# Reshaping a nanobody against a bacterial Cache domain protein

The target is a bacterial Cache 3/Cache 2 fusion domain-containing protein, possibly just one domain of it: MAALKAKTAKLGAPRIEGTEAVAGKDVPALYFGTTKMNNNFDLVDEVVKENGGTATLFVKAGDEYVRVATNVKKADGSRAIGTILDPNGPAIAMIRKGDAYYGDATILDKPYVTGYDPIRDASGGVIGIYYVGYLKG

The starting binder is this nanobody: QVQLVESGGGLVQPGGSLRLSCAASGFTLRYSDMYWVRQAPGKGPEWLSHMISLSGSTKYTDSVKGRFTISRDNAKNTLYLQMNSLKPDDTAVYYCVADRFDDGGFAYWGQGTQVTVSS

In silico complex, binder last:
């Protein structure tokens, strides 16, 4: 989490400006400073190369959160973008309160740590989510 | 706890039909990309069908296109594979697979159900 947030902070303040299509769906365009993050995988891939695990950025689109940048691949090998955070899961309930969600999980009989943290604009409004996941040692 | 449980397999004659079910629990199936995969003895896995989570759009491998149909019932949190015009070459263990994007995109596999097509 710290590495993902530090790299985005170097680009500038988070904000929404306009829209961009992600996997055929128009969603708000997420910027850090002047850098647009929708369909931009350079930063998430760098975080994962340096730290391992997975990294994802979500954008708030109405009451939903859409994956717009990730190192995660679908089973067909394409990027897992244009997908929505499960509205019935525990993470979205915390994010809607403006709180981070950190959960230990057993995935394929191995222990994992997952983290979801709100992205806030200058007004303090939640505009997206930082996500990380890694195998516990 | 995430689980996928396949059912509906069995012995069927060539030209017959079967409907496989995959009951999902511990997550909402609608928000996952879903797949049917089969593995025949001594062969690698064959990815048969893919359902895109939100659009519900479907894709099929050529060997099953026109004979097999993937579908889902979101109210029952269940995925289906309708298999028609079955051939001996369709004999395999059939698996349901889910891409769980909320868990960093790890694929979850069911236990499989055996389908045997024999005269």
């Amino acid at each position: 989490m710290a590495a993902l947030k530090a790299k985005t902070a170097k680009l500038g303040a988070p904000r929404i400006e306009g829209t961009e299509a992600v996997a055929g769906k128009d969603v708000p365009a997420l910027y850090f400073g002047t850098t647009k993050m929708n369909n931009n995988f350079d930063l998430v891939d760098e975080v994962v190369k340096e730290n391992g695990g997975t990294a994802t950025l979500f954008v708030k689109a109405g009451d939903e959160y859409v994956r717009v940048a990730t190192n995660v691949k679908k089973a067909d090998g394409s990027r897992a973008i244009g997908t929505i955070l499960d509205p019935n899961g525990p993470a979205i309930a915390m994010i809607r309160k403006g709180d981070a969600y950190y959960g230990d999980a057993t995935i394929l009989d191995k222990p994992y740590v997952t983290g979801y943290d709100p992205i806030r604009d200058a007004s303090g409004g939640v505009i997206g989510i930082y996500y990380v996941g890694y195998l516990k040692g | 706890q995430v689980q996928l449980v396949e059912s509906g397999g069995g012995l069927v004659q060539p030209g017959g039909s079967l409907r496989l079910s995959c009951a999902a629990s511990g997550f909402t199936l609608r928000y996952s990309d879903m797949y049917w995969v089969r593995q025949a003895p001594g062969k690698g896995p064959e990815w048969l069908s893919h359902m895109i989570s939100l659009s519900g759009s479907t894709k099929y491998t050529d060997s099953v296109k026109g004979r097999f149909t993937i579908s889902r019932d979101n109210a029952k949190n269940t995925l289906y594979l309708q298999m028609n015009s079955l051939k001996p070459d369709d004999t395999a263990v059939y698996y349901c697979v889910a891409d769980r994007f909320d868990d960093g995109g790890f694929a979850y596999w069911g236990q499989g159900t055996q389908v045997t097509v024999s005269s």

The site combines strands carrying the target's Arg67, Ile107, Tyr112, Tyr116 and Tyr131 with loops carrying Lys74, Ala75 and the stretch from Thr83 to Asn88. The nanobody meets it with all three CDR loops, chiefly CDR3. Numbering runs sequentially along each chain, without an antibody scheme. Every structure and binding outcome we discuss is computed, not measured.

## 1. Phe101Trp and Gly104Ala

We swap Phe101Trp and Gly104Ala in CDR3, and the design ranks worse than the start. Phe101 originally rests against the target's Arg67, Lys74, Ala80 and Thr83, while Gly104's backbone hydrogen-bonds to Tyr131. The variant has no reliable pose. Both swaps add bulk, so either could be crowding the loop.

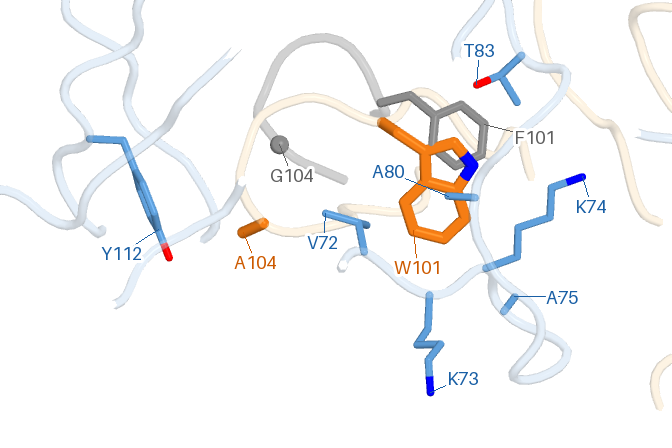
Phe101Trp and Gly104Ala near the target's Lys74, Ala80, Thr83 and Tyr112, with old side chains gray, new ones orange and target residues blue. Here and below, any dashes link polar atoms that lie close in one sampled model; only those that persist from model to model count as bonds in the text.

## 2. Leu54Asp

Leu54Asp, in CDR2, is predicted to bind far better. Both side chains lie against the target's Ile84, and the binder's Asp99 loses a hydrogen bond to Ala75's backbone, so these contacts don't explain the gain. Attraction to the target's nearby Lys25 may contribute. This design becomes the current lead.

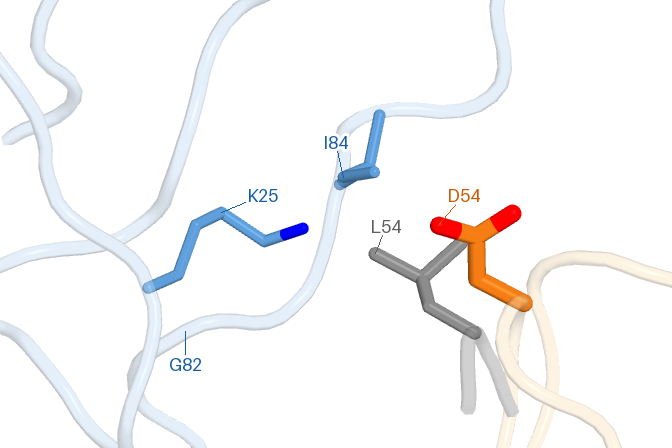
Leu54Asp beside the target's Lys25, Gly82 and Ile84.

## 3. Asp54Phe and Arg100Ser

With Asp54Phe in CDR2 and Arg100Ser in CDR3, predicted binding is much weaker. In the current lead, Asp54 touches the target's Ile84 and Arg100 only grazes Arg67; the variant finds no dependable placement. Trading a small acid for a large ring is a plausible cause, but we cannot separate the swaps. We keep neither.

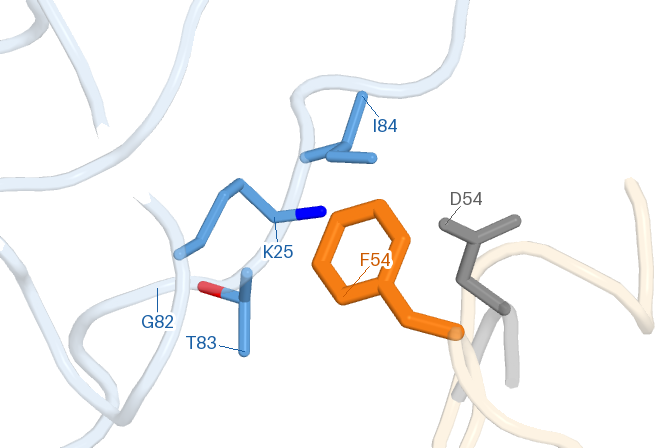
Asp54Phe, with the variant laid onto the earlier design's pose, near the target's Lys25, Thr83 and Ile84.

## 4. Asp102Phe

Asp102Phe, in CDR3, is predicted to weaken binding sharply. Asp102 forms a salt bridge with the target's Arg67, and its backbone hydrogen-bonds to Tyr116 and Tyr131, although it sits close to the like-charged Asp86. With phenylalanine, the pose becomes uncertain. This polar spot seems to favor a compact acid despite that neighbor, and Asp102 stays.

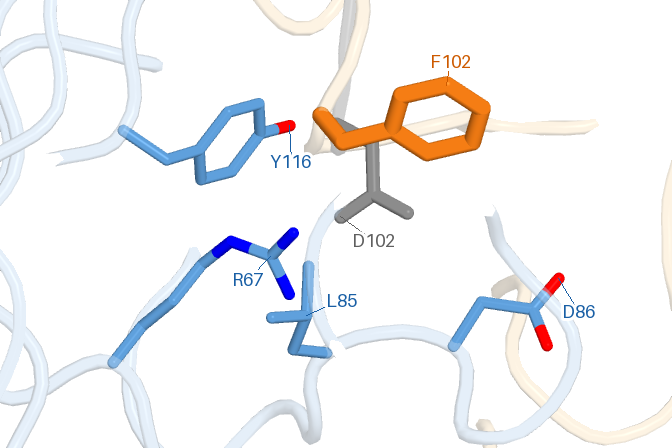
Asp102Phe among the target's Arg67, Leu85, Asp86 and Tyr116.

## 5. Asp33Ser

Asp33Ser, in CDR1, ranks far worse than the current lead. The aspartate pairs with the target's Lys74, and without it no convincing pose emerges. Serine is shorter and uncharged, which suggests that this salt bridge helps locate the nanobody. We retain Asp33.

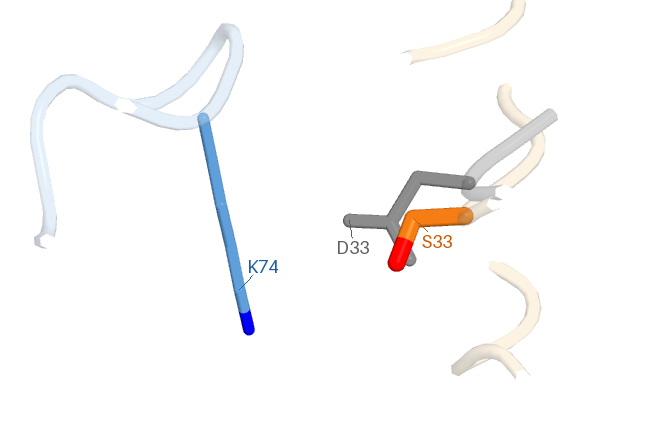
Asp33Ser facing the target's Lys74.

## 6. Tyr35Phe and Arg100Tyr

Tyr35Phe in CDR1 and Arg100Tyr in CDR3 leave predicted binding about the same. Either ring at 35 covers the target's Ala75. Tyr100 adds packing and a hydrogen bond with Asp86, and the binder's Asp102 reaches Leu85. However, Phe101 slips off the target's Arg67 and Asp103 off Ile107. Gains and losses may cancel, and the current lead stands.

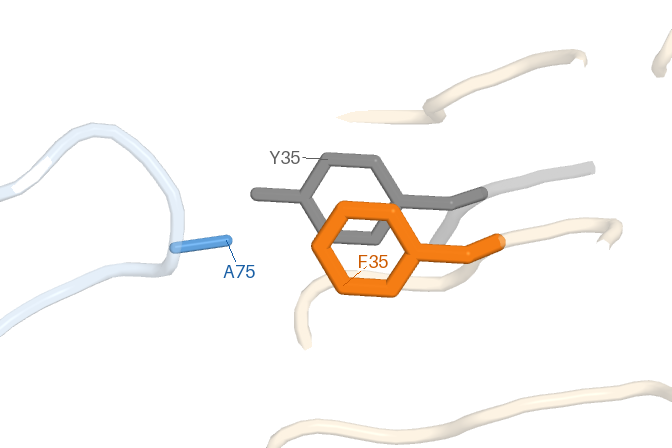
Tyr35Phe next to the target's Ala75.

## 7. Asp103Ile

Asp103Ile, in CDR3, is predicted to boost binding. The aspartate leans on the target's Ile107; isoleucine reaches both Ile107 and Tyr112. A branched hydrocarbon probably suits this greasy patch better than a charge that prefers water.

Other contacts adjust. The binder's Asp102 loses its Arg67 salt bridge but gains a backbone hydrogen bond to Thr54, Phe106 moves from the target's Ile107 to Ala75, and Asp54 leaves Ile84. Ile103 joins Asp54 in the current lead.

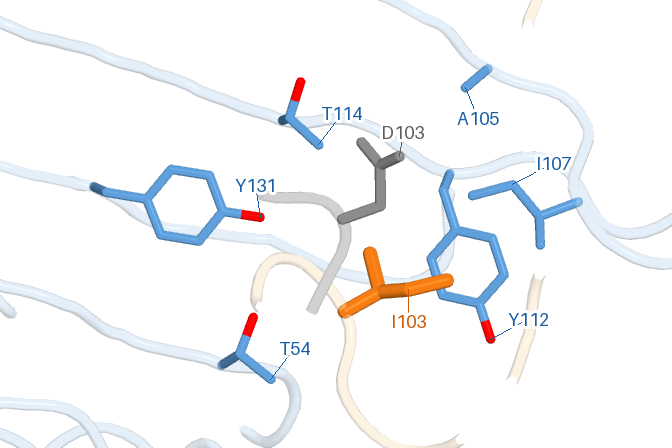
Asp103Ile among the target's Ala105, Ile107, Tyr112 and Tyr131.

## 8. Tyr31Trp

Tyr31Trp, in CDR1, is predicted to bind far worse. Tyrosine and tryptophan both sit on the target's Ile84 and Pro87, so the contacts offer no clear reason. Tyrosine's particular shape or its hydroxyl may matter, and we keep it.

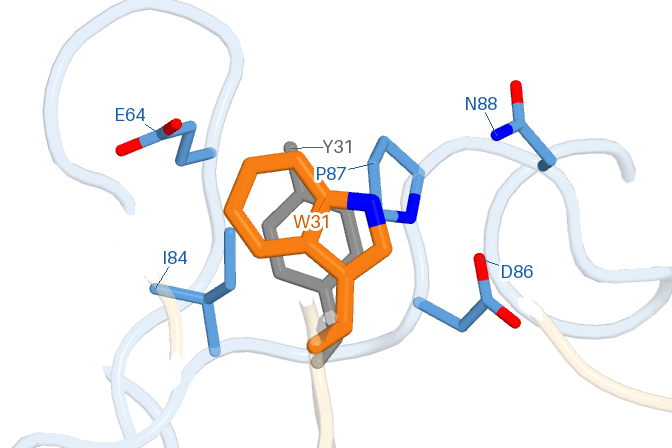
Tyr31Trp near the target's Glu64, Ile84, Asp86 and Pro87.

## 9. Tyr108Thr

Tyr108Thr, at the end of CDR3, is predicted to diminish binding. Tyrosine lies against the target's Ile107, whereas threonine makes no lasting contact, perhaps for lack of reach. The binder's Asp54 returns to Ile84 and Asp102 regains its Arg67 salt bridge, apparently without compensating. The swap is dropped.

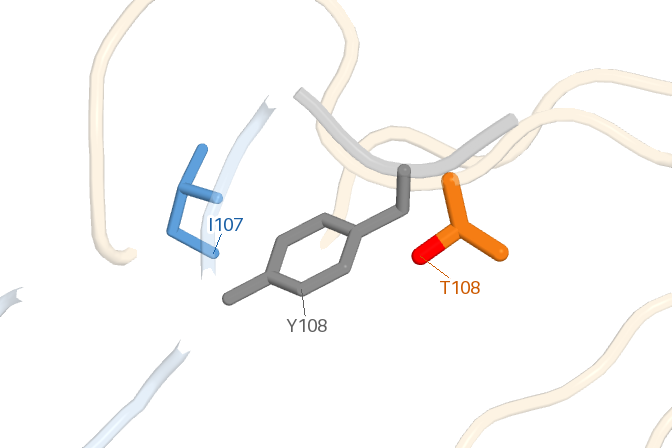
Tyr108Thr near the target's Ile107.

## 10. Tyr108Phe

For Tyr108Phe, at the same position, predicted binding is weaker. The ring remains, yet steady contact with the target's Ile107 disappears. The binder's Phe106 also leaves Ala75, while Asp54 regains Ile84. A ring alone seems insufficient; the hydroxyl may help position it. Tyr108 stays.

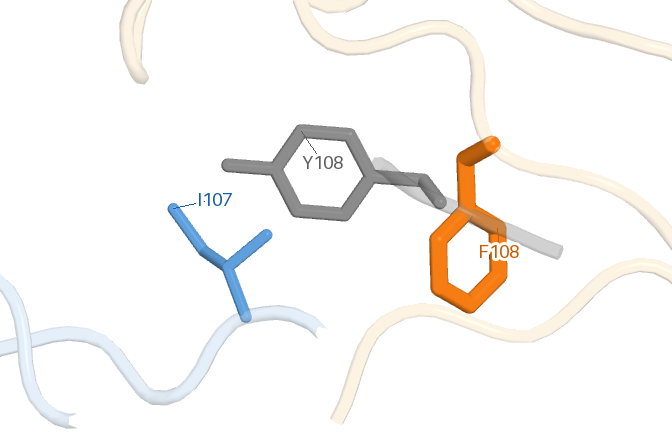
Tyr108Phe near the target's Ile107.

## 11. Phe101Tyr

Phe101Tyr, in CDR3, ranks far worse. Tyrosine keeps the packing against the target's Arg67, Lys74, Ala80 and Thr83 and adds a backbone hydrogen bond to Arg67, but the pose shifts. The binder's Asp33, Trp47 and Asp54 gain packing, while Asp102 loses its backbone bonds to the target's Thr54 and Tyr131, and Ile103 loses Tyr112. There may be little room for anything beyond phenylalanine, which we retain.

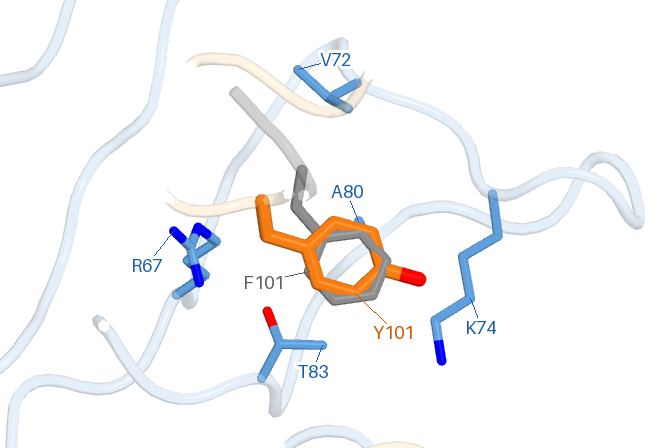
Phe101Tyr among the target's Arg67, Val72, Lys74, Ala80 and Thr83.

## 12. Arg100Leu and Ala107Pro

Arg100Leu and Ala107Pro, both in CDR3, are predicted to strengthen binding. The old residues only brush the target, Arg100 at Arg67 and Ala107 at Ile107 and Leu108, and neither replacement makes steady contact. The pose moves: the binder's Asp33, Trp47 and Asp54 gain packing on Lys74, Ala75 and Ile84, respectively. Phe101 loses Arg67, and Asp102 loses its backbone bonds to the target's Thr54 and Tyr131.

Design 11 shows similar changes with the opposite outcome, so contacts alone don't explain this. Proline may stiffen the loop, or leucine may relieve repulsion from Arg67. Neither swap is isolated, and both enter the current lead.

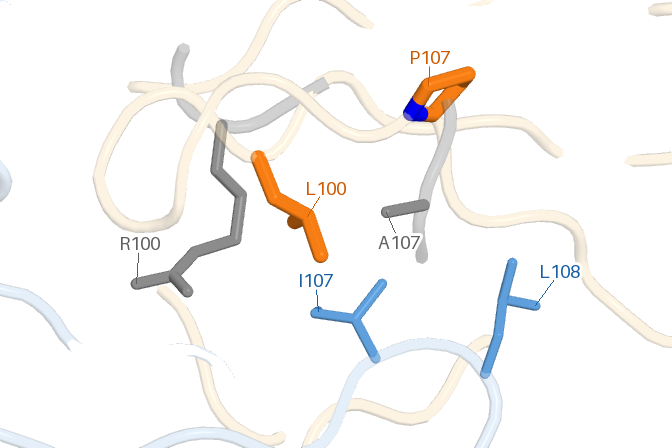
The binder's Ala107Pro and Arg100Leu, shown with the target's Ile107 and Leu108.

## 13. Ser53Phe

Ser53Phe, in CDR2, is predicted to diminish binding greatly. Serine hardly reaches the target's Thr83, while phenylalanine presses on Gly82 and Thr83. Next door, the binder's Asp54 loses its Ile84 packing and the salt bridge it now makes with Lys25. The ring probably displaces a more valuable neighbor, so Ser53 remains.

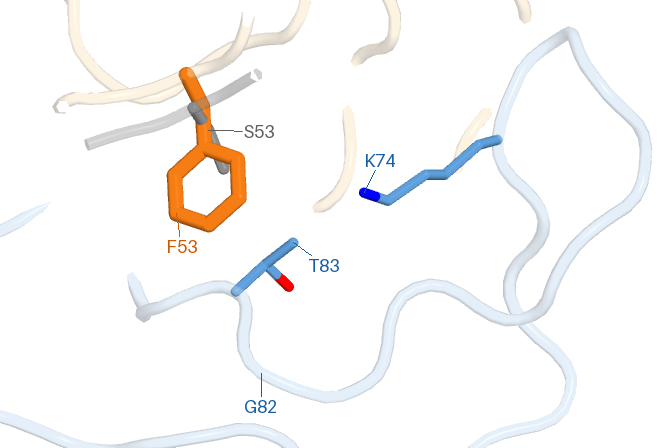
Ser53Phe beside the target's Lys74, Gly82 and Thr83.

## 14. Asp102Asn and Phe106Tyr

With Asp102Asn and Phe106Tyr in CDR3, the design ranks worse. Asparagine escapes the like charge of the target's Asp86, but gives up the Arg67 salt bridge and hydrogen bonds involving Asp86 and Tyr116. Its backbone bonds to Thr54 and Tyr131 instead.

The ring at 106 leaves the target's Ile107 and Tyr112 to pack against Ala75 and hydrogen-bond to its backbone. The binder's Asp99 loses its own bond there, and both Asp33 and Asp99 lose packing on Lys74, though Phe101 and Ile103 gain some elsewhere. Either swap could be responsible, and we keep neither.

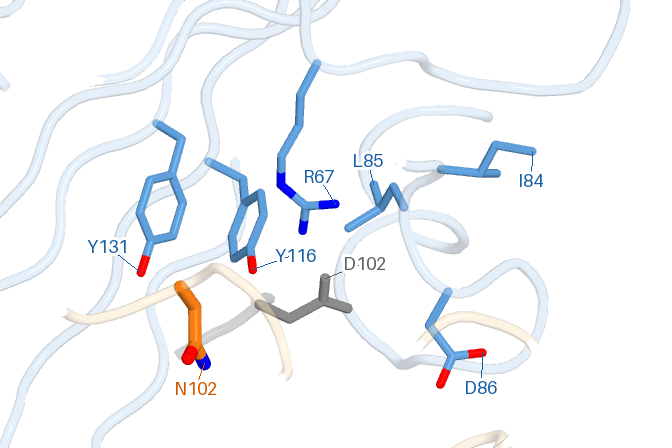
Asp102Asn among the target's Arg67, Asp86, Tyr116 and Tyr131.

## 15. Tyr31Leu

Tyr31Leu, in CDR1, is predicted to bind much worse. Leucine still touches the target's Ile84 and Pro87, but the binder's Asp54 loses Ile84. Together with tryptophan's result, this suggests that hydrophobic contact alone cannot replace tyrosine's fit. Tyr31 stays.

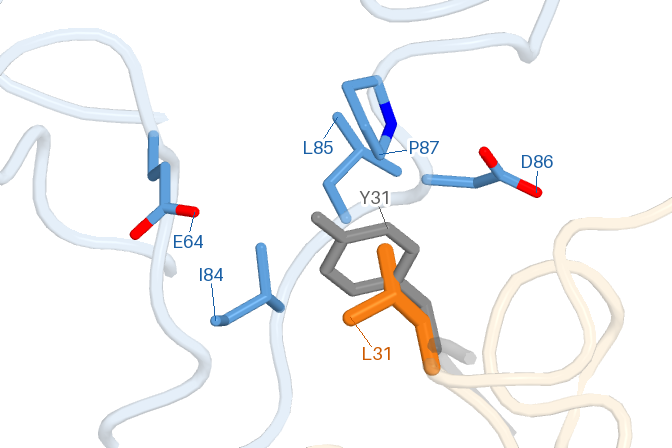
Tyr31Leu near the target's Glu64, Ile84, Asp86 and Pro87.

## What this target wants

The best overall is design 12, carrying Leu54Asp, Arg100Leu, Asp103Ile and Ala107Pro. It ranks far better than the start, with a confidently predicted interface.

Its sequence is: QVQLVESGGGLVQPGGSLRLSCAASGFTLRYSDMYWVRQAPGKGPEWLSHMISDSGSTKYTDSVKGRFTISRDNAKNTLYLQMNSLKPDDTAVYYCVADLFDIGGFPYWGQGTQVTVSS

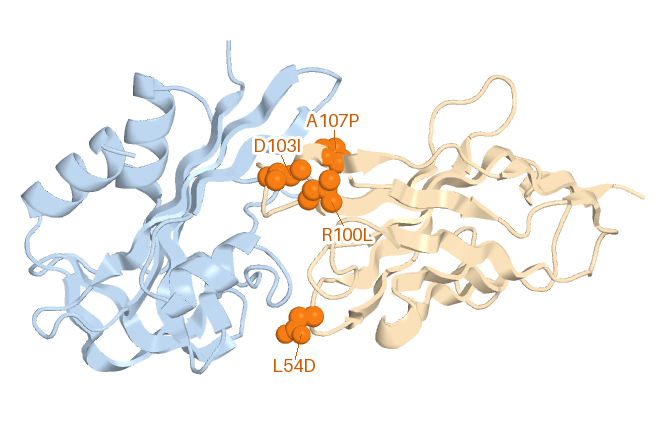
The whole final complex, with the target pale blue, the binder pale orange and side chains that differ from the start as orange spheres.

The predictions favor aspartates at binder positions 33, 54 and 102, facing the target's Lys74, Lys25 and Arg67. At 103 they favor a hydrophobic side chain, isoleucine, which ends up against the target's Ala105 and Ile107, while Phe106 covers Ile107 and Tyr112.

They are particular about rings: tyrosine at binder position 31, over the target's Ile84 and Pro87; phenylalanine at 101, against Lys74, Ala80 and Thr83; and tyrosine at 108, although it has no steady contact in the final pose. Leu100 and Pro107 are supported only as a pair.

The binder's Thr28 hydrogen-bonds to the target's Asp86 and Asn88, and Gly104 to Tyr131, while Tyr35, Trp47 and Asp99 gather around Ala75. None of these five is tested alone.

The predictions argue against removing the three charge-paired aspartates, adding bulk at binder positions 53 or 101, and treating similar aromatic residues as interchangeable. An extra contact is not expected to help if making it unseats the neighbors.